Researcher: What surface does this minibinder cover on its target, a DUF3293 domain-containing protein from Caballeronia?

The target sequence is: MNPLFPVHSIPVETLAAYRSAIYRIDDEPPIDMMIDTRNDAAASLLARHDVTGAVFVTAFNPFGRTLEQDENATRQQALAALVAQTGLHALPGAGIDPKGAWKAETSLLVLGADKETADELMIAFEQNAVVILDADGVPRLRLHPRYRHA

The starting binder, 91 residues long, is: MEKIKKLALEILEAAQKGEKEKADKLFEEAKEEVKKLGLDAKGESSFFLELAEHIEEKAADIDEKVKTDFHIQMVGFLIIEKRERQARRRR

Computed backbone of the complex, before any changes:
Amino acid sequence: MNPLFPVHSIPVETLAAYRSAIYRIDDEPPIDMMIDTRNDAAASLLARHDVTGAVFVTAFNPFGRTLEQDENATRQQALAALVAQTGLHALPGAGIDPKGAWKAETSLLVLGADKETADELMIAFEQNAVVILDADGVPRLRLHPRYRHA
Amino acid sequence: MEKIKKLALEILEAAQKGEKEKADKLFEEAKEEVKKLGLDAKGESSFFLELAEHIEEKAADIDEKVKTDFHIQMVGFLIIEKRERQARRRR
Repeated sequence: MNPLFPVHSIPVETLAAYRSAIYRIDDEPPIDMMIDTRNDAAASLLARHDVTGAVFVTAFNPFGRTLEQDENATRQQALAALVAQTGLHALPGAGIDPKGAWKAETSLLVLGADKETADELMIAFEQNAVVILDADGVPRLRLHPRYRHA
Repeated sequence: MEKIKKLALEILEAAQKGEKEKADKLFEEAKEEVKKLGLDAKGESSFFLELAEHIEEKAADIDEKVKTDFHIQMVGFLIIEKRERQARRRR
């Protein structure tokens, strides 16, 4: 891990990719979320589970470094096991490139997780960002705390 | 916080050497020190970030898998503690 700048920053093209991705929740039927776009099915999902928020997170490719499939699978299994051990409910999902430029990233929607838990998950699994789903049904990108320094 | 940072490095060194029982005992000590801080949710994420940055700076020789396992254990503890505090507030 070697920071390239005095202050941590995410490349503009990486942020653009995050904002254009489809964040799919494997509910019945599947729910496809887009950043900053109201999703009534997502809001209804939260209400059905009696929660006011959720965090969409992956353990794949820490800080954007592409890892081998086996290593990513092991990391995702660790994320799922952690969530289960804490008693939080999770639904499977995936981050999807609508243009097919990158492989889908297996993800979890962690029901009931708040913003502080999201930050802790990003730190532990070295993720540039997660998606916060609030009761209003609008998915919002939340960056790793390292990128929020003044 | 300085005691927790020291314990974290000792835990990582013990885990790296395969001294599981020692690492587990030290981790139990670290959990008790974290409880003494009396953190709320915002304080917990700030604490965890500071700890992660310290480990990045001071534990470059420790395998990434060992560091990741430590971070996973700590975040699990923090989440469980938050849920237990929330349950107690319903009394």

Modeller: It covers a mostly helical surface, where the target's nonpolar Leu82, Ile123, Ala124 and Phe125 lie among the acidic Asp114, Glu116, Glu120 and Glu126. Binder helices 3 and 4 make the contacts. All structures and binding changes here are computed from modelled interfaces, not measured.

Researcher: The first candidate has Glu44→Arg in helix 3 and Ile79→Phe in helix 4. How does it fare?

Modeller: Glu44 sits near the target's like-charged Glu120, and Ile79 rests against target Thr86, Leu88 and Thr117. The candidate is a far poorer predicted binder than the start, which remains the baseline. Arg44 gains a salt bridge to Glu120 and Phe79 reaches more of the target, but binder Leu78, Ile80 and Lys82 lose contacts. The ring may be too bulky for helix 4 to settle, though the edits are not separated.

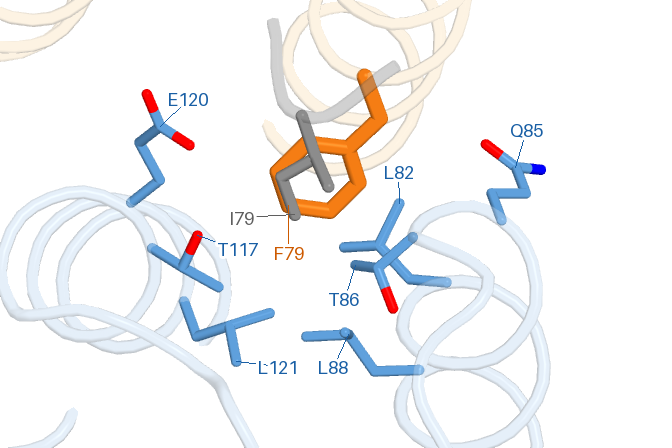
Ile79→Phe near target Leu82, Thr86 and Thr117, with the old side chain gray, the new one orange and target residues blue. Dashes in these pictures mark polar contacts in a single prediction; the text goes by what most predictions agree on, which may be fewer bonds.

Researcher: What about Ala41→Asn, Glu64→Thr and Ile79→Arg?

Modeller: Ala41 touches target Glu116, Glu64 lies near target Glu126, and Ile79 sits as before. Predicted binding is much weaker. The binder shifts, Asn41 loses steady contact, Thr64 meets Glu126, and Arg79 pairs with target Glu120. That salt bridge may not repay the nonpolar packing lost around it.

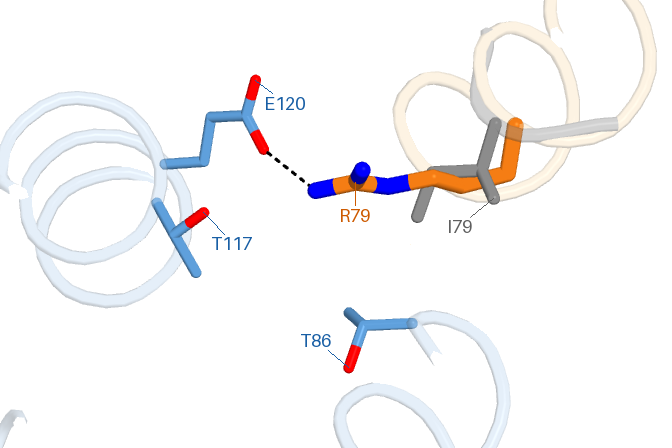
Ile79→Arg near target Thr86, Thr117 and Glu120, with the old binder laid onto the new pose.

Researcher: And Ile72→Lys, Gly76→Pro and Ile79→His, all in helix 4?

Modeller: Ile72 lies against target Leu82 and Phe125, while Gly76 grazes target Leu82 and Thr86, a turn from Ile79. This scores far below the baseline. No reliable placement emerges, so the new contacts are unknown. Proline tends to break helices and the other edits remove hydrophobic side chains, so any could contribute.

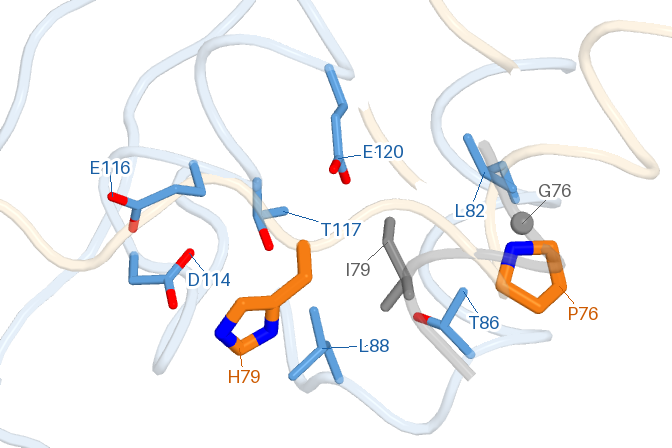
Ile79→His and Gly76→Pro laid onto the earlier pose, near target Leu82, Thr86 and Thr117.

Researcher: What do Glu64→Met, Ile72→Phe and Arg83→Tyr do?

Modeller: Glu64 and Ile72 start as described. Arg83 hydrogen-bonds to the backbone of target Thr86 and Gly87 and leans on Leu88 in the target's loop. Predicted binding is greatly reduced, again without a trustworthy pose. Crowding at position 72 or loss of those hydrogen bonds is a possible cause.

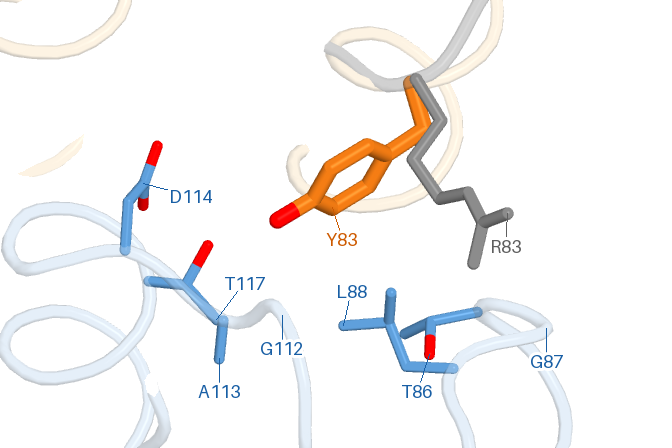
Arg83→Tyr beside target Thr86, Gly87 and Leu88.

Researcher: How about Leu49→Arg with Arg83→Met?

Modeller: Leu49, in helix 3, covers target Ile123 and Pro145, while Arg83 holds that loop. This is a much poorer predicted binder, and its position on the target is uncertain. A charge may suit that nonpolar patch badly, but the pair does not isolate it.

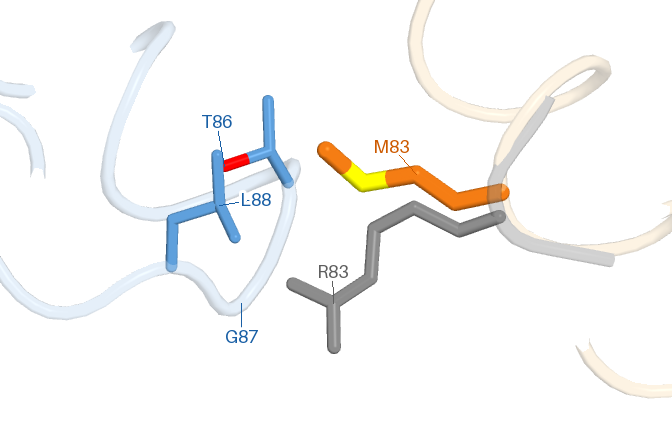
Arg83→Met beside target Thr86, Gly87 and Leu88.

Researcher: And Ile80→Met alone?

Modeller: Ile80, in helix 4, touches target Thr86. The edit is expected to reduce affinity. Methionine keeps that contact, while binder Leu78 loses touch with target Glu120. The contacts offer no clear explanation.

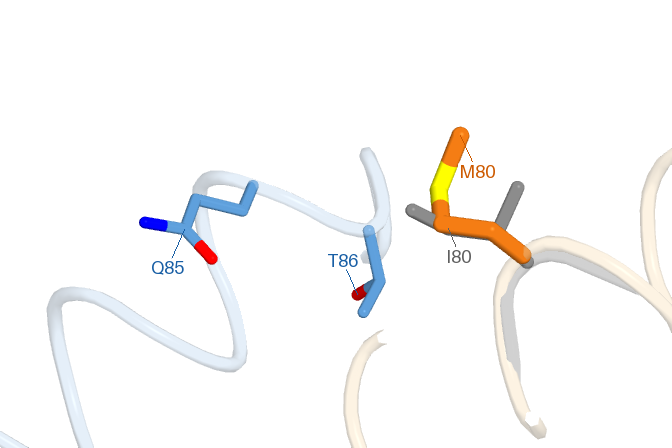
Ile80→Met next to target Gln85 and Thr86.

Researcher: What happens with Val75→Ala and Ile79→Leu?

Modeller: Val75 presses against target Leu82 and Glu120, a helical turn from Ile79 on target Thr86, Leu88 and Thr117. Predicted binding is improved, and both edits enter the baseline. Ala75 only brushes the target, while Leu79 contacts target Leu82, Thr86, Thr117 and Glu120. A smaller residue at 75 may let the helix sit more comfortably, though either edit could be responsible.

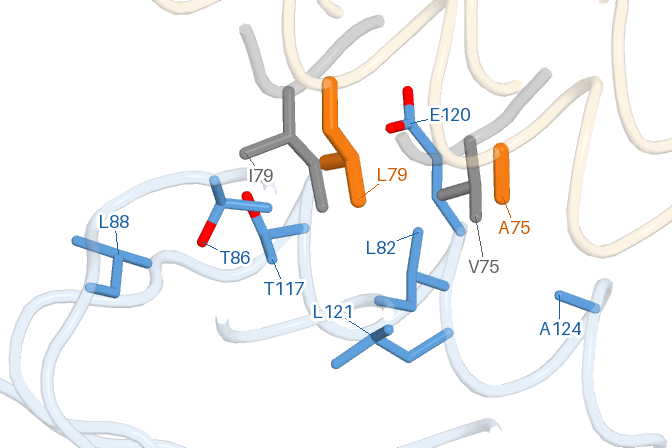
Val75→Ala and Ile79→Leu facing target Leu82, Thr86, Thr117 and Glu120.

Researcher: From there, what does Ala75→Leu do?

Modeller: Ala75 lies just within reach of target Leu82, Glu120 and Ala124. The candidate scores far below the new baseline. Leu75 makes fuller contact, with target Leu82, Glu120 and Leu121, but the space is probably too tight to take it without strain. More contact need not mean a better fit.

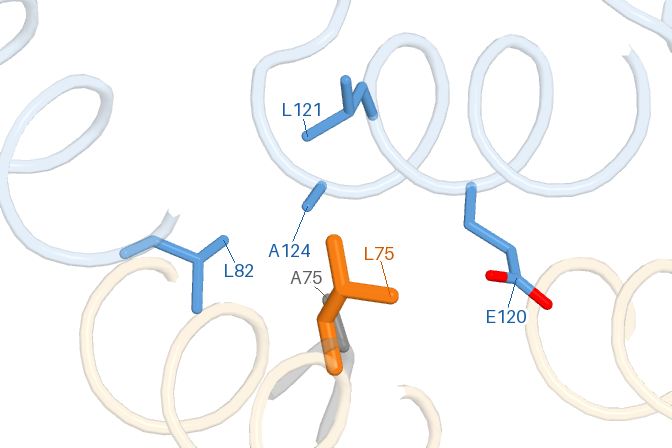
Ala75→Leu among target Leu82, Glu120, Leu121 and Ala124.

Researcher: What of Ile55→Val, His71→Leu and Gln86→Glu?

Modeller: Ile55 has no lasting target contact, His71 rests on target Ala124, and Gln86 skims target Asp114. Predicted binding is essentially unchanged, so the baseline stays. Val55 remains off the interface, Leu71 makes only glancing contact, and Glu86 brings a like charge near Asp114. These positions seem tolerant, unless their effects cancel.

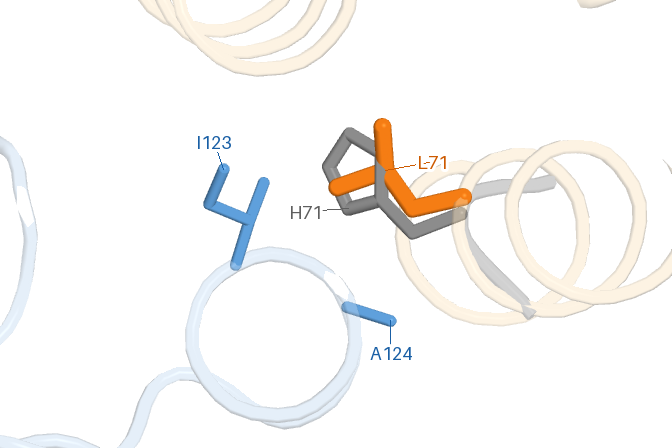
His71→Leu near target Ile123 and Ala124.

Researcher: And Ser45→Val in helix 3?

Modeller: Ser45 hardly reaches target Glu116, Asp119, Glu120 and Ile123. The edit is expected to enhance affinity and is carried forward. Val45 nestles against those three acidic residues. Their side chains have carbon stems beneath the charged tips, which valine plausibly covers better than serine does.

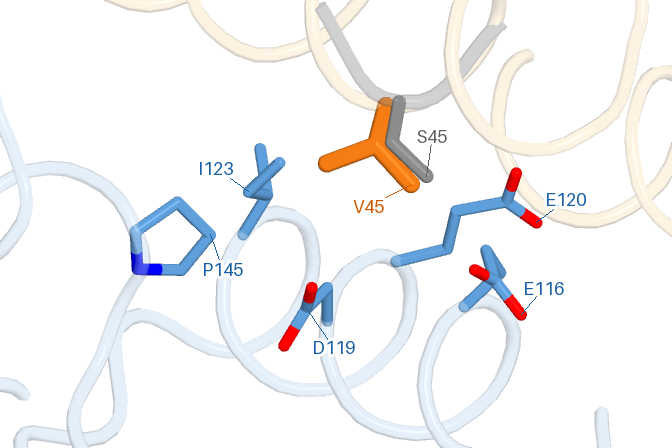
Ser45→Val facing target Glu116, Asp119, Glu120 and Ile123.

Researcher: How do Ala41→Glu, Ile80→Thr and Arg83→Met compare?

Modeller: In this baseline, Ala41 meets target Glu116, Ile80 grazes target Gln85, and Arg83 bonds to the backbone of target Gln85 and Thr86. The candidate scores about level and is not kept. Glu41 still touches Glu116, Thr80 hydrogen-bonds to Gln85, and Met83 lies on Thr86. Arginine thus looks dispensable here, which casts suspicion on Leu49→Arg in the earlier pair.

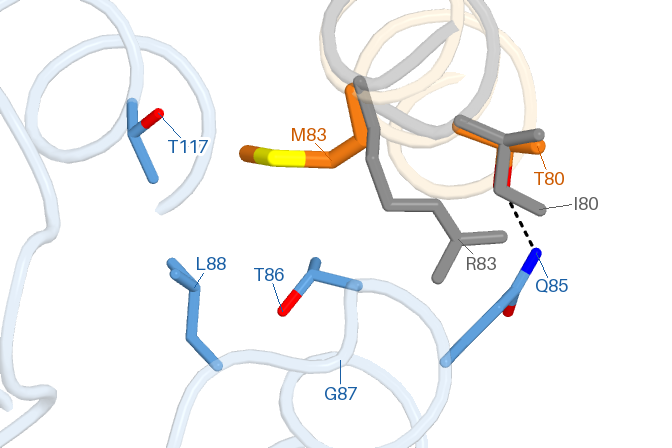
Arg83→Met and Ile80→Thr near target Gln85, Thr86 and Gly87.

Researcher: What about Val45→Asn with Glu64→Tyr?

Modeller: Val45 covers target Glu116, Asp119 and Glu120, and Glu64 neighbours target Glu126. Predicted binding is weaker. Yet Asn45 hydrogen-bonds to Glu120 and the Glu116 backbone, and Tyr64 bonds to Glu126 while reaching target Pro62 and Arg65. Those bonds may not offset the cost of stripping water from polar groups, although neither edit can be singled out.

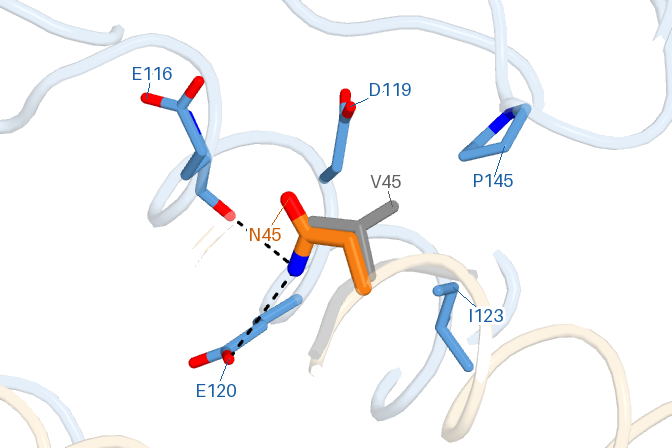
Val45→Asn facing target Glu116, Asp119 and Glu120.

Researcher: And Phe48→Tyr, His71→Tyr and Lys82→Gln?

Modeller: Phe48 spans target Glu120, Ile123 and Ala124, and His71 also touches Ala124. Binder Lys82 forms a salt bridge with target Asp114 and a hydrogen bond with target Thr117. This is a poorer predicted binder. Both tyrosines keep the old contacts, whereas Gln82 falls away from the target. Losing lysine's interactions is a plausible cause, but the tyrosines could contribute too.

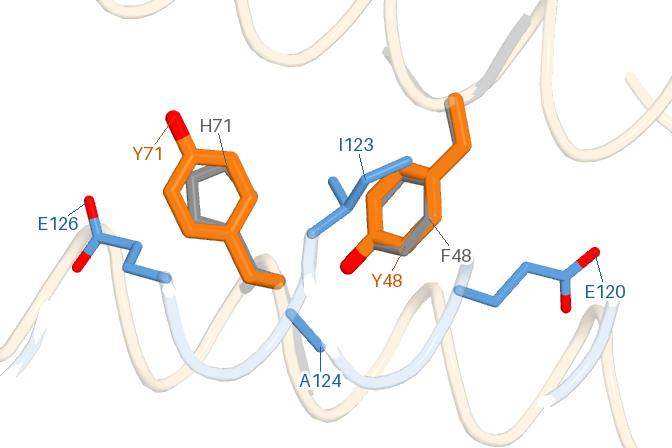
Phe48→Tyr and His71→Tyr near target Glu120, Ile123 and Ala124.

Researcher: What does Ala75→Tyr give?

Modeller: Ala75 still only skims target Leu82, Glu120 and Ala124. Predicted binding is sharply reduced. Tyr75 presses on all of them and on target Leu121, while binder Leu79 loses target Thr117 and binder Lys42 loses target Glu116. As with leucine, the likely trouble is excess bulk.

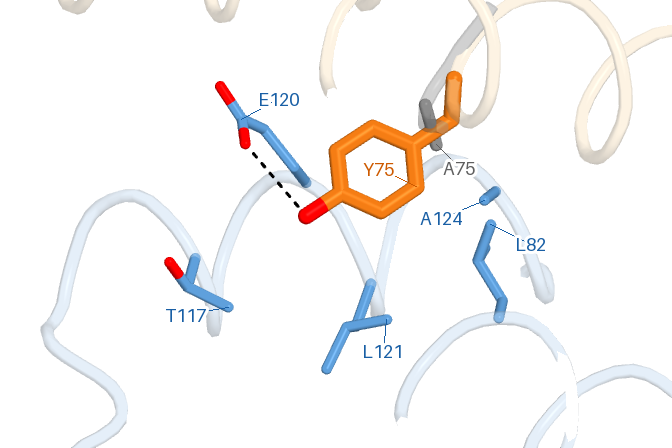
Ala75→Tyr among target Leu82, Glu120, Leu121 and Ala124.

Researcher: How about Ala41→Glu with His71→Ala?

Modeller: The old residues touch target Glu116 and Ala124, respectively. Predicted binding is about the same, and neither edit is retained. Each replacement keeps its partner, suggesting that the histidine ring adds little.

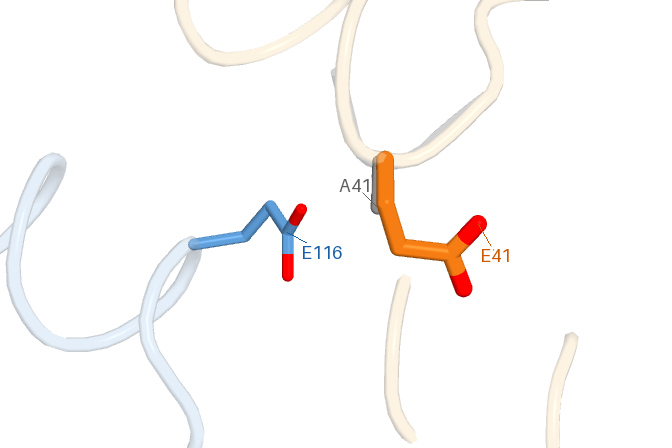
Ala41→Glu beside target Glu116.

Researcher: And Ala41→Asp, Phe47→Met and Leu79→Ile?

Modeller: Ala41 meets target Glu116, Phe47 makes no consistent target contact, and Leu79 lies on target Leu82, Thr86 and Thr117. This is a better predicted binder and becomes the baseline. Ile79 touches target Thr86, Thr117, Glu120 and Leu121, and binder Ile72, Leu78 and Lys82 gain contacts. Met47 stays off the interface, and Asp41 sits near the target's like-charged Asp114 and Glu116, so their contacts explain little. Helix 4 may seat better, but no edit is isolated. Since position 79 is isoleucine again, Val75→Ala looks the likelier source of the earlier paired gain.

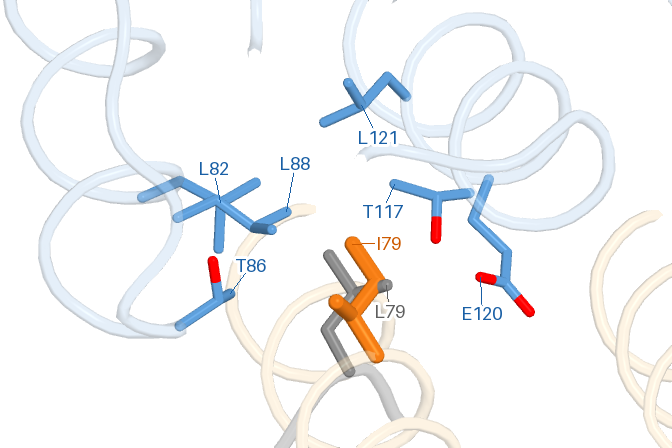
Leu79→Ile among target Thr86, Thr117, Glu120 and Leu121.

Researcher: What follows from Gly76→Tyr and Ile80→Lys?

Modeller: Gly76 lightly brushes target Leu82 and Thr86, and Ile80 now rests on target Gln85 and Thr86. The candidate scores about even with the baseline, which stands. Tyr76 takes up contact with Gln85 and Thr86 as Lys80 largely gives it up, so one may compensate for the other.

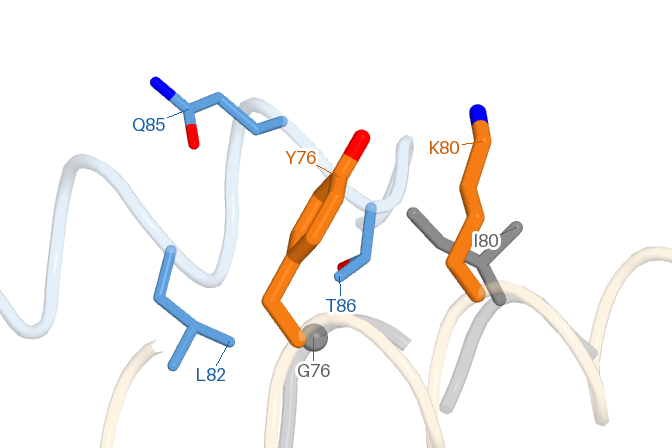
Gly76→Tyr and Ile80→Lys near target Leu82, Gln85 and Thr86.

Researcher: And Glu44→Tyr with Leu49→Met?

Modeller: Glu44 remains near target Glu120, and Leu49 now touches target Pro145 and Arg146. Predicted binding is effectively unchanged, so these are not adopted. Tyr44 finds no stable partner, while Met49 adds target Ile123 and His144. Neither removing the like charge nor widening the contact brings an evident benefit in this pairing.

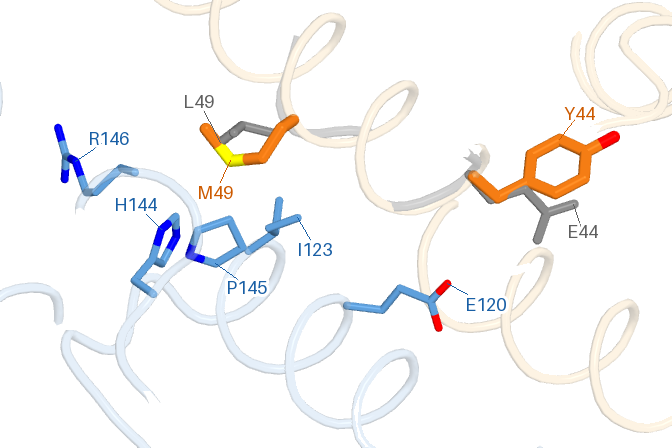
Leu49→Met and Glu44→Tyr near target Glu120, Ile123, His144 and Pro145.

Researcher: Which design ranks highest overall?

Modeller: The one differing from the start by Ala41→Asp, Ser45→Val, Phe47→Met and Val75→Ala. It is a far better predicted binder than the start, with a confidently modelled interface.

Its sequence is: MEKIKKLALEILEAAQKGEKEKADKLFEEAKEEVKKLGLDDKGEVSMFLELAEHIEEKAADIDEKVKTDFHIQMAGFLIIEKRERQARRRR

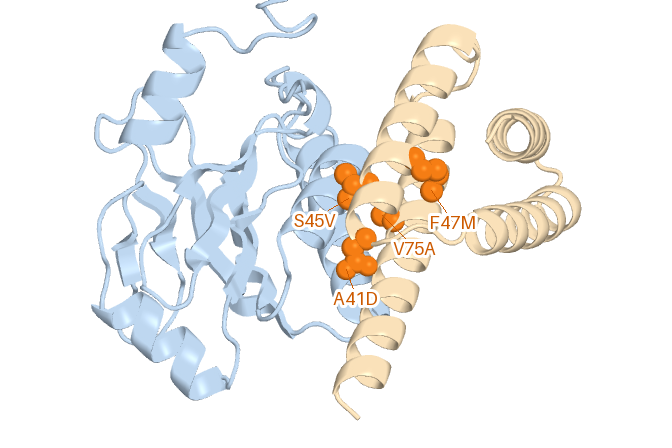
The final complex, with the target pale blue, the binder pale orange and side chains that differ from the start as orange spheres.

Researcher: So what does this target want from a binder?

Modeller: The predictions favor closely fitted nonpolar side chains along both helices. The clearest evidence is for valine at binder position 45, against the target's acidic helix, and alanine rather than a large residue at 75. Position 79 suits isoleucine or leucine. The best design also keeps Phe48 on target Ile123 and Ala124, Leu49 on target Pro145, Ile72 on target Leu82 and Phe125, and Lys82 paired with target Asp114, though support for these comes only from combined edits. Binder positions 41 and 71 appear more forgiving.

The predictions argue against bulk at 75 and methionine at 80. Less certainly, they disfavor rings or charge at 79, arginine at 49, asparagine at 45 and proline within helix 4. They favor keeping the two helices snugly seated over adding salt bridges or hydrogen bonds at the expense of that fit.